# Mutating a minibinder against a GyrI-like protein

The target is a GyrI-like domain-containing protein from Demequina.

Target sequence: MQVQSRFVPQRDMAVIGREVLQPELEGFIRWAFTEIFDRLADAGYRTNGTTRDEPTYVIFHGPVTPDQSALVEVCVPFVGNVEDQGEITTKTEPEHHEAYLTVTKAGLDFPAILESYDAVAAWVNEHGEMLEELPSREVYVTEVPQAGPDDEVCDITFPYRPAD

Starting binder: SRRALRRMLFMIYVYKAYYIIEKAKGASLEELEELREELEELFEEMREELPDEAEEVERMIKKLTRAFNNIEDRKRQ

Predicted complex (target, then binder):
């Protein structure tokens, strides 16, 4: 496992956010992606689902457990003009640097995923500072249901300000 | 920011504790002793890494401890 750094340009995102408990999480994420992709298709955009060049995002604003909810944002980048509609809003994330660790489908399972979070957190602490305004995110780079266990599917990602 | 890092570490510790608690659901009474020790070591690390968040940490530790005790109590019935 090797943590890497990249620069990310400004991005507009279509977003559905909801305060959820752990039992609601998978269903919410699946529903939210469907709603957003349907909206983008209706607006005339063609989206190739999830790829590394066109990733999708899940942002956790706190721990999501069976008895503690947190805000979860499901985000899909787009290019163009998309108006807020229903539960879908838009936001603009500014350009930034981010530290990331690419994990396989198997690596999304507990406890492996926690080791990945630890690795990225430790790396950022050594090389800069986490940003307040851009929370950590899971950046999906492939369609997870269709992936094999050893296929890379997600970047565990911490936006940060590099040290000089 | 250091606050952003501490919020992330807090979340990671909570998830690590819930993973131990999940293992406890399928554990024997003998295995529960080992898992409790693991959980207590995790709590010590959490306190050391998050000294400025002491009230929130102790509230969470109480909640997690209660969850573990409930599992142990049910197994002893």
């Amino acid at each position: 496992m090797q943590v890497q750094s990249r620069f990310v340009p400004q991005r507009d995102m279509a977003v559905i956010g909801r305060e959820v408990l752990q039992p609601e999480l998978e269903g919410f994420i699946r529903w939210a992606f469907t709603e957003i992709f349907d909206r983008l298709a209706d607006a005339g955009y063609r989206t190739n689902g999830t790829t590394r060049d066109e990733p999708t995002y899940v942002i956790f604003h706190g721990p999501v457990t069976p008895d503690q909810s947190a805000l979860v944002e499901v985000c899909v980048p787009f290019v163009g003009n998309v108006e807020d509609q229903g539960e879908i809003t838009t936001k603009t994330e500014p350009e930034h640097h981010e530290a990331y660790l690419t994990v396989t489908k198997a690596g999304l399972d507990f406890p492996a995923i926690l080791e990945s979070y630890d690795a990225v957190a430790a790396w950022v602490n050594e090389h800069g500072e986490m940003l307040e305004e851009l929370p950590s995110r899971e950046v999906y780079v492939t369609e997870v249901p269709q992936a094999g266990p050893d296929d890379e599917v997600c970047d565990i990602t911490f936006p940060y300000r590099p040290a000089d | 920011s250091r606050r952003a890092l501490r919020r992330m570490l807090f979340m990671i510790y909570v998830y690590k504790a819930y993973y131990i608690i999940e293992k406890a659901k399928g554990a024997s009474l003998e295995e529960l002793e080992e898992l409790r020790e693991e959980l207590e070591e995790l709590f010590e690390e959490m306190r050391e890494e998050l000294p400025d968040e002491a009230e929130e940490v102790e509230r969470m530790i109480k909640k997690l401890t209660r969850a573990f005790n409930n599992i142990e109590d049910r197994k002893r019935q």

Every structure and binding outcome here comes from computation, not from experiment.

## 1. Y15Q and E45M

Binder Y15 lies against target P63, F110 and L114 and hydrogen-bonds to the V64 backbone, while binder E45 has no steady partner. What do Y15Q and E45M do?

Prediction: The mutant is predicted to strengthen binding and becomes the incumbent, the design that further mutations build on. Q15 keeps the backbone bond and the L114 contact, while M45 stays unengaged. The aromatic ring seems dispensable, though either mutation could supply the gain.

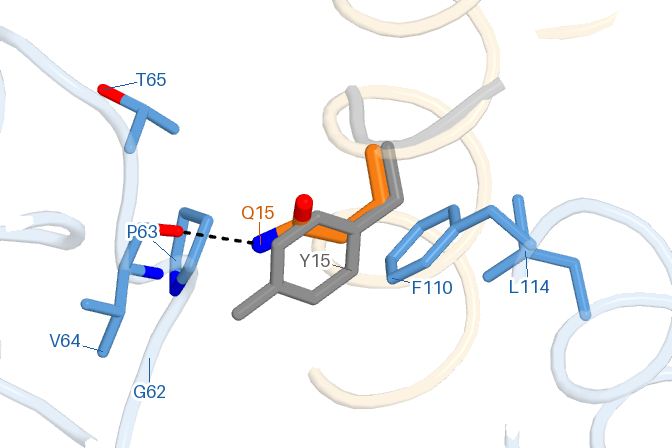
Y15Q near target P63, V64, F110 and L114, with the old side chain gray, the new one orange and target residues blue. Only one of the repeated predictions is pictured each time, with dashes for its possible hydrogen bonds; only those that persist from model to model count as bonds in the text.

## 2. Q15R and K16R

Binder Q15 bonds to target V64, binder K16 forms a salt bridge with target D118, and both touch target L114. How do Q15R and K16R fare?

Prediction: They are predicted to weaken binding severely, and the incumbent stays. No reliable pose emerges, so contacts offer no explanation. Arginine may be too long for the space at position 15.

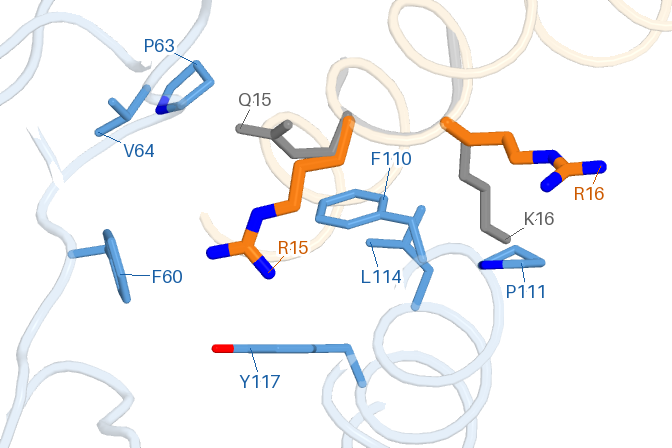
Q15R and K16R, laid onto the earlier pose, near target P63, V64, L114 and Y117.

## 3. M8E and E49V

Binder M8 rests on target Y117, M130 and F158, while binder E49 makes no lasting contact. What follows from M8E and E49V?

Prediction: This pair is predicted to improve binding and is carried forward. E8 still touches M130 and F158 and hydrogen-bonds to both the backbone and side chain of target S136. V49 stays unengaged, so satisfying those polar groups is the likelier cause, though neither mutation is tested alone.

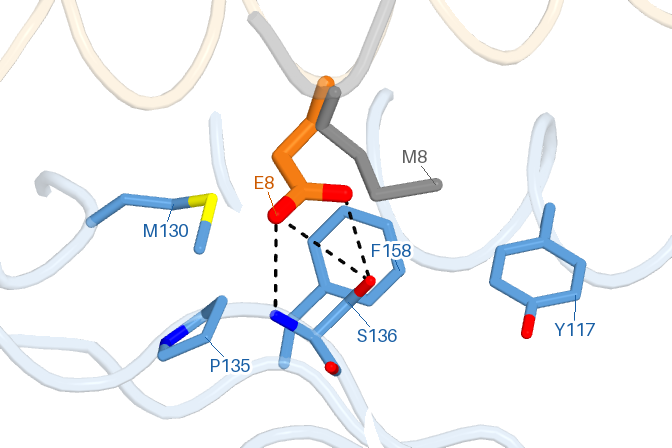
M8E among target Y117, M130, S136 and F158.

## 4. L5F and Y19D

Binder L5 nestles against target A121, N125, M130 and F158, and binder Y19 covers target F110 and P111. What happens with L5F and Y19D?

Prediction: The mutant is predicted to impair binding greatly and is dropped. It cannot be placed with confidence. Phenylalanine may crowd the leucine's site, or aspartate may put a charge against nonpolar rings.

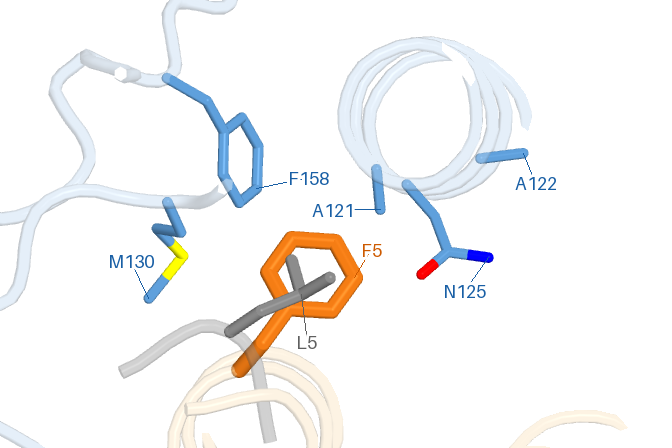
L5F beside target A121, N125, M130 and F158.

## 5. E22M and K63M

Binder E22 grazes target P66, while K63, on the binder's third helix, forms a salt bridge with target D67 and a hydrogen bond with Q68. Do E22M and K63M matter?

Prediction: Predicted binding hardly moves, and the incumbent stands. M22 finds no steady partner, and M63 simply leans on D67. The lost polar bonds may be worth little, or new packing elsewhere may offset them.

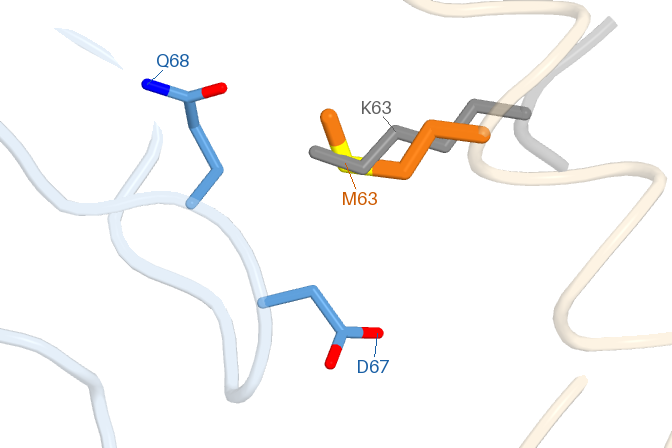
K63M next to target D67 and Q68.

## 6. S1Y and M60T

Binder S1 pairs backbone to backbone with target M130 and touches E132, while binder M60 brushes target Q68. What is the effect of S1Y and M60T?

Prediction: The combination is predicted to weaken binding and is set aside. Y1 moves to target N125, T60 still brushes Q68, and binder K63 loses its polar bonds. Losing the backbone pairing plausibly loosens the binder's N-terminus.

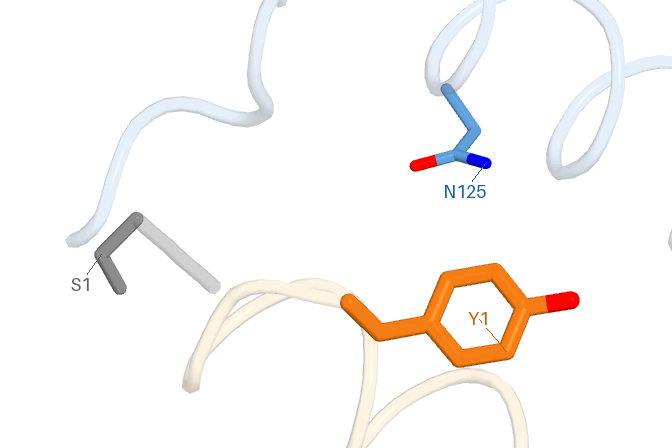
S1Y near target N125, with the old binder laid onto the new pose.

## 7. K16Q and Y19L

Binder K16 touches target L114 and pairs its charge with D118, while binder Y19 lies over target F110 and P111. Where do K16Q and Y19L lead?

Prediction: Together they are predicted to strengthen binding, giving a new incumbent. The pose shifts: Q16 meets target I113 and L114, L19 reaches target Q22, and binder L9 settles on target Y117 and A121. Better seating of the first helix probably outweighs the lost salt bridge.

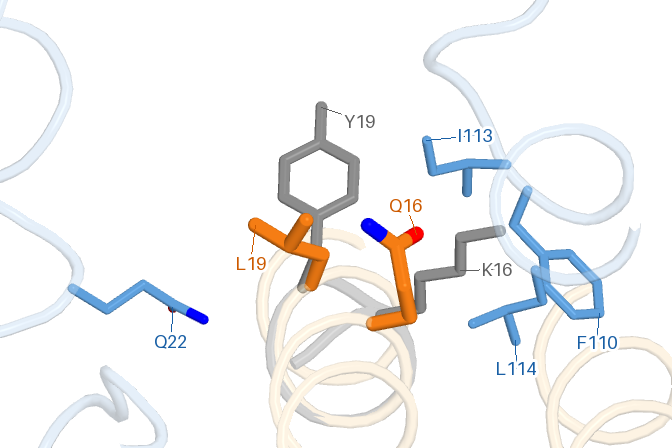
K16Q and Y19L near target Q22, F110, I113 and L114, with the old binder laid onto the new pose.

## 8. I12H and E41L

Binder I12 contacts target Y117, and E41, on the binder's second helix, contacts target F110. What do I12H and E41L bring?

Prediction: Binding is predicted to stay about level, so neither is kept. H12 retains Y117 and bonds to target S136, while L41 touches target F110 and P111. The new bond may only repay the cost of stripping water from histidine.

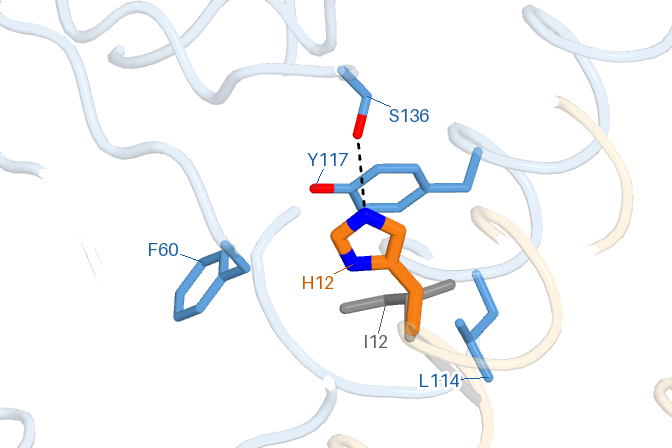
I12H among target F60, L114, Y117 and S136.

## 9. R2K and R74E

Binder R2 hydrogen-bonds to target N125, and binder R74 has no regular target contact. How do R2K and R74E compare with the incumbent?

Prediction: They leave predicted binding essentially unchanged and are not adopted. K2 only skims N125 and E74 remains free, suggesting that the arginine's bond contributes little.

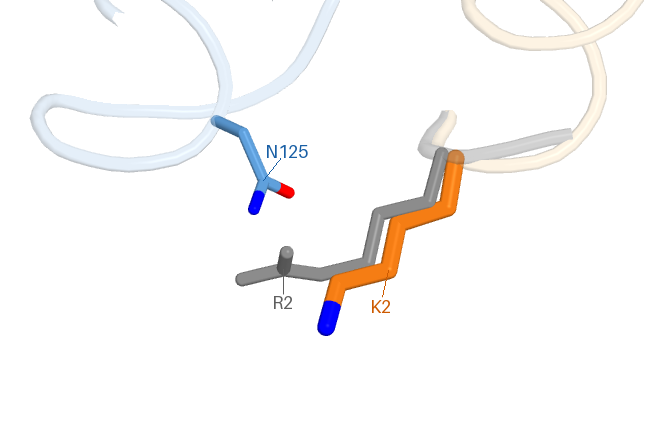
R2K beside target N125.

## 10. Q16L and E41L

Binder Q16 sits against target I113 and L114, and binder E41 against target F110. What if they become leucines, Q16L and E41L?

Prediction: The mutant is predicted to impair binding and is discarded. L16 keeps the same partners, but L41 merely grazes L114, and binder M45 also comes off F110. The added hydrophobicity seems to disturb the second helix's fit. Since E41L was tolerated alongside I12H, it cannot simply take the blame.

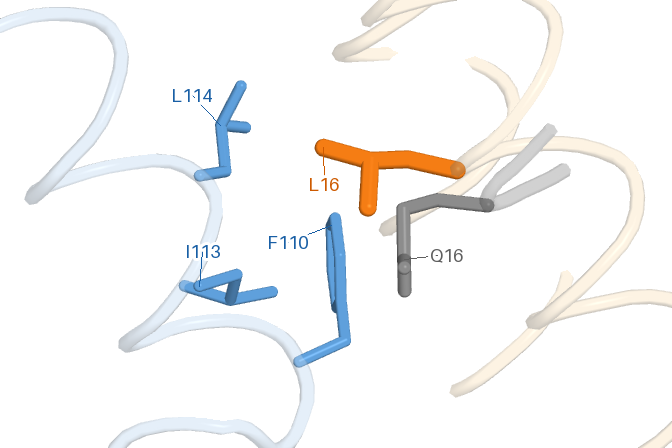
Q16L against target F110, I113 and L114.

## 11. Q15I and L42Y

Binder Q15 now touches target F60, P63 and V64 and bonds to the V64 backbone. Binder L42 rests on target F110 and L114. What comes of Q15I and L42Y?

Prediction: Binding is predicted to weaken, so the incumbent holds. I15 keeps F60 and P63, but its side chain cannot hydrogen-bond. Y42 keeps only L114, and binder E41 and M45 also leave F110. Either loss could explain the decline.

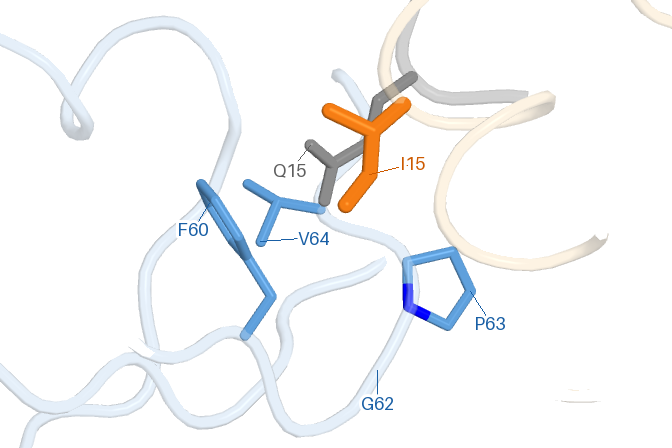
Q15I near target F60, G62, P63 and V64.

## 12. R2H and Y18M

Binder R2 bonds to target N125, and binder Y18 lies along target T65 and P66. How does binding respond to R2H and Y18M?

Prediction: The pair is predicted to impair binding and is left behind. H2 scarcely reaches N125, while M18 keeps both loop contacts and adds target Q22. The R2K mutant lost the same bond without evident cost, hinting that a flat ring suits this loop better than flexible methionine.

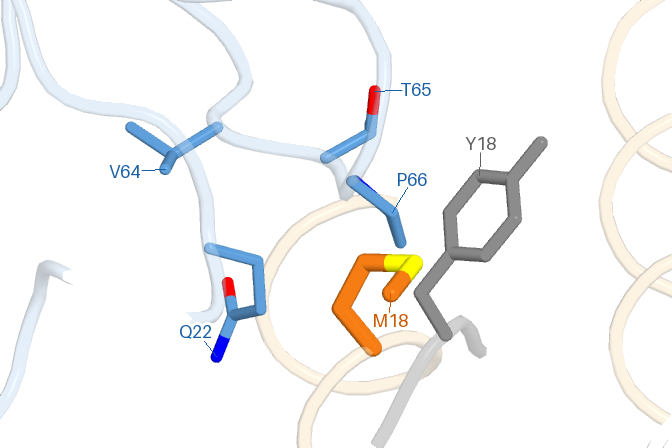
Y18M alongside target Q22, T65 and P66.

## 13. A4I and E22A

Binder A4 lightly touches target M130, L131 and E132, and binder E22 just reaches target Q22. What do A4I and E22A change?

Prediction: Little changes in predicted binding, and the incumbent remains. I4 presses on M130 and E132, while A22 stays marginal. Binder S1 loses a hydrogen bond to E132 and binder E8 leaves target F158, perhaps cancelling the added packing.

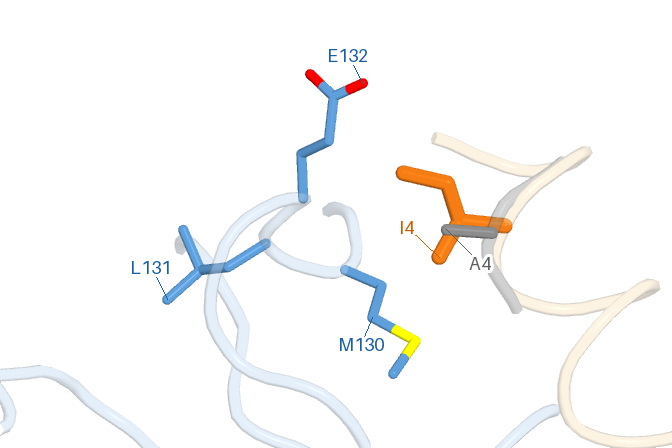
A4I beside target M130, L131 and E132.

## 14. L5F and E8P

Binder L5 fits against target A121, V124 and M130, while binder E8 bonds to target S136 and touches M130 and F158. What results from L5F and E8P?

Prediction: This mutant is predicted to weaken binding sharply and is rejected. The pose shifts, F5 has no steady partner, and P8 touches target Y117, S136 and F158 without hydrogen bonds. Proline may also distort the helix. Both mutants containing L5F fare badly, though neither isolates it.

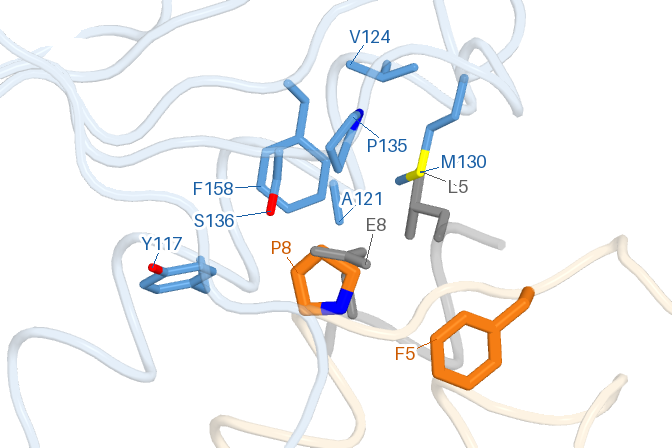
E8P and L5F near target A121, V124, M130, S136 and F158.

## 15. E22Q and E38T

Binder E22 skirts target Q22, and binder E38 contacts target F110. Do E22Q and E38T shift the balance?

Prediction: Binding is predicted to be much the same, so neither is retained. The new glutamine makes only glancing contact, and T38 still meets F110. Neither position appears to need its charge.

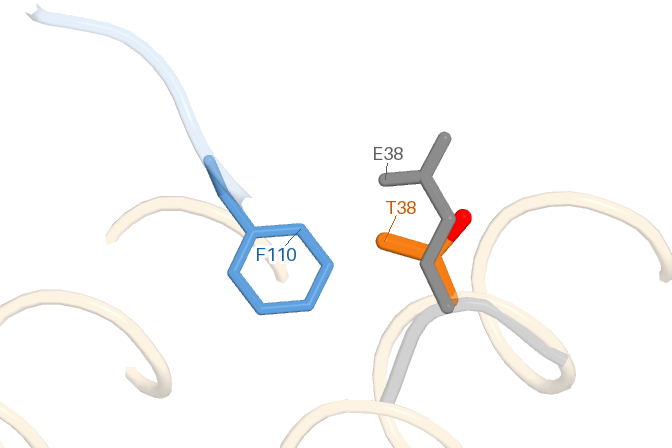
E38T next to target F110.

## 16. L9I and M45V

Binder L9 lies on target Y117 and A121, and binder M45 on target F110 and L114. How do L9I and M45V perform?

Prediction: They are predicted to impair binding heavily, leaving the incumbent in place. I9 keeps its partners, but V45 loses steady contact, and binder E8 loses its bond to the target S136 backbone. Valine is probably too short, and both beta-branched replacements may suit a helix less well.

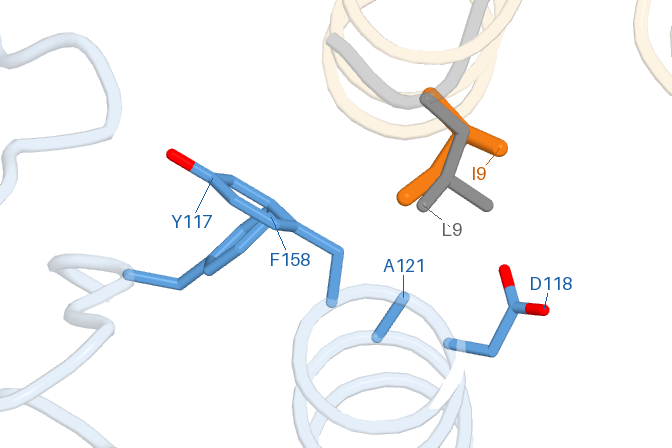
L9I among target Y117, D118, A121 and F158.

## 17. Q15E and E22Y

Binder Q15 tucks against target F60 and P63 and bonds to the V64 backbone, while binder E22 grazes target Q22. What do Q15E and E22Y do?

Prediction: Binding is predicted to weaken drastically, and the mutant is dropped. E15 retains only P63, while Y22 rests on target P66. Charged glutamate cannot donate a hydrogen bond to a backbone carbonyl, making it the likelier cause, especially as position 22 tolerated other mutations.

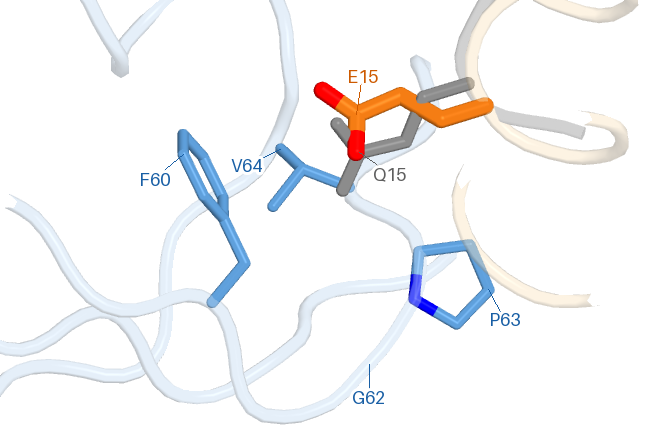
Q15E near target F60, G62, P63 and V64.

## What the target wants

The best design carries Y15Q, E45M, M8E, E49V, K16Q and Y19L, and is predicted to bind far more strongly than the starting binder.

Final binder: SRRALRRELFMIYVQQAYLIIEKAKGASLEELEELREELEELFEMMREVLPDEAEEVERMIKKLTRAFNNIEDRKRQ

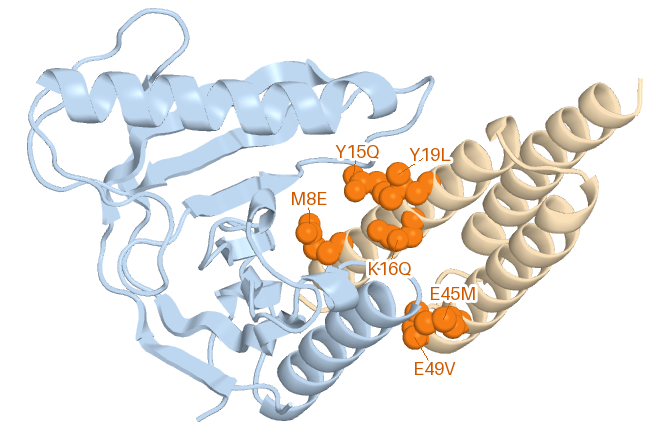
The final complex, with the target pale blue, the binder pale orange and side chains that differ from the start as orange spheres.

The predictions favor a first helix held by well-placed hydrogen bonds: binder E8 to target S136, binder Q15 to the target V64 backbone and, just before the helix, the binder S1 backbone to target M130. Around these they favor leucines at binder positions 5 and 9 against the target helix bearing Y117 and A121, a ring at 18 over target T65 and P66, and binder Q16 paired with L19. On the second helix, they favor L42 and M45, nonpolar side chains long enough to reach target F110 and L114.

The predictions disfavor mutants that put a charge or isoleucine at binder position 15, proline at 8, aspartate at 19, bulky rings at 1, 5 or 42, or valine at 45, although each came with a second mutation. Binder positions 4, 22, 38, 63 and 74 appear tolerant of the changes tried.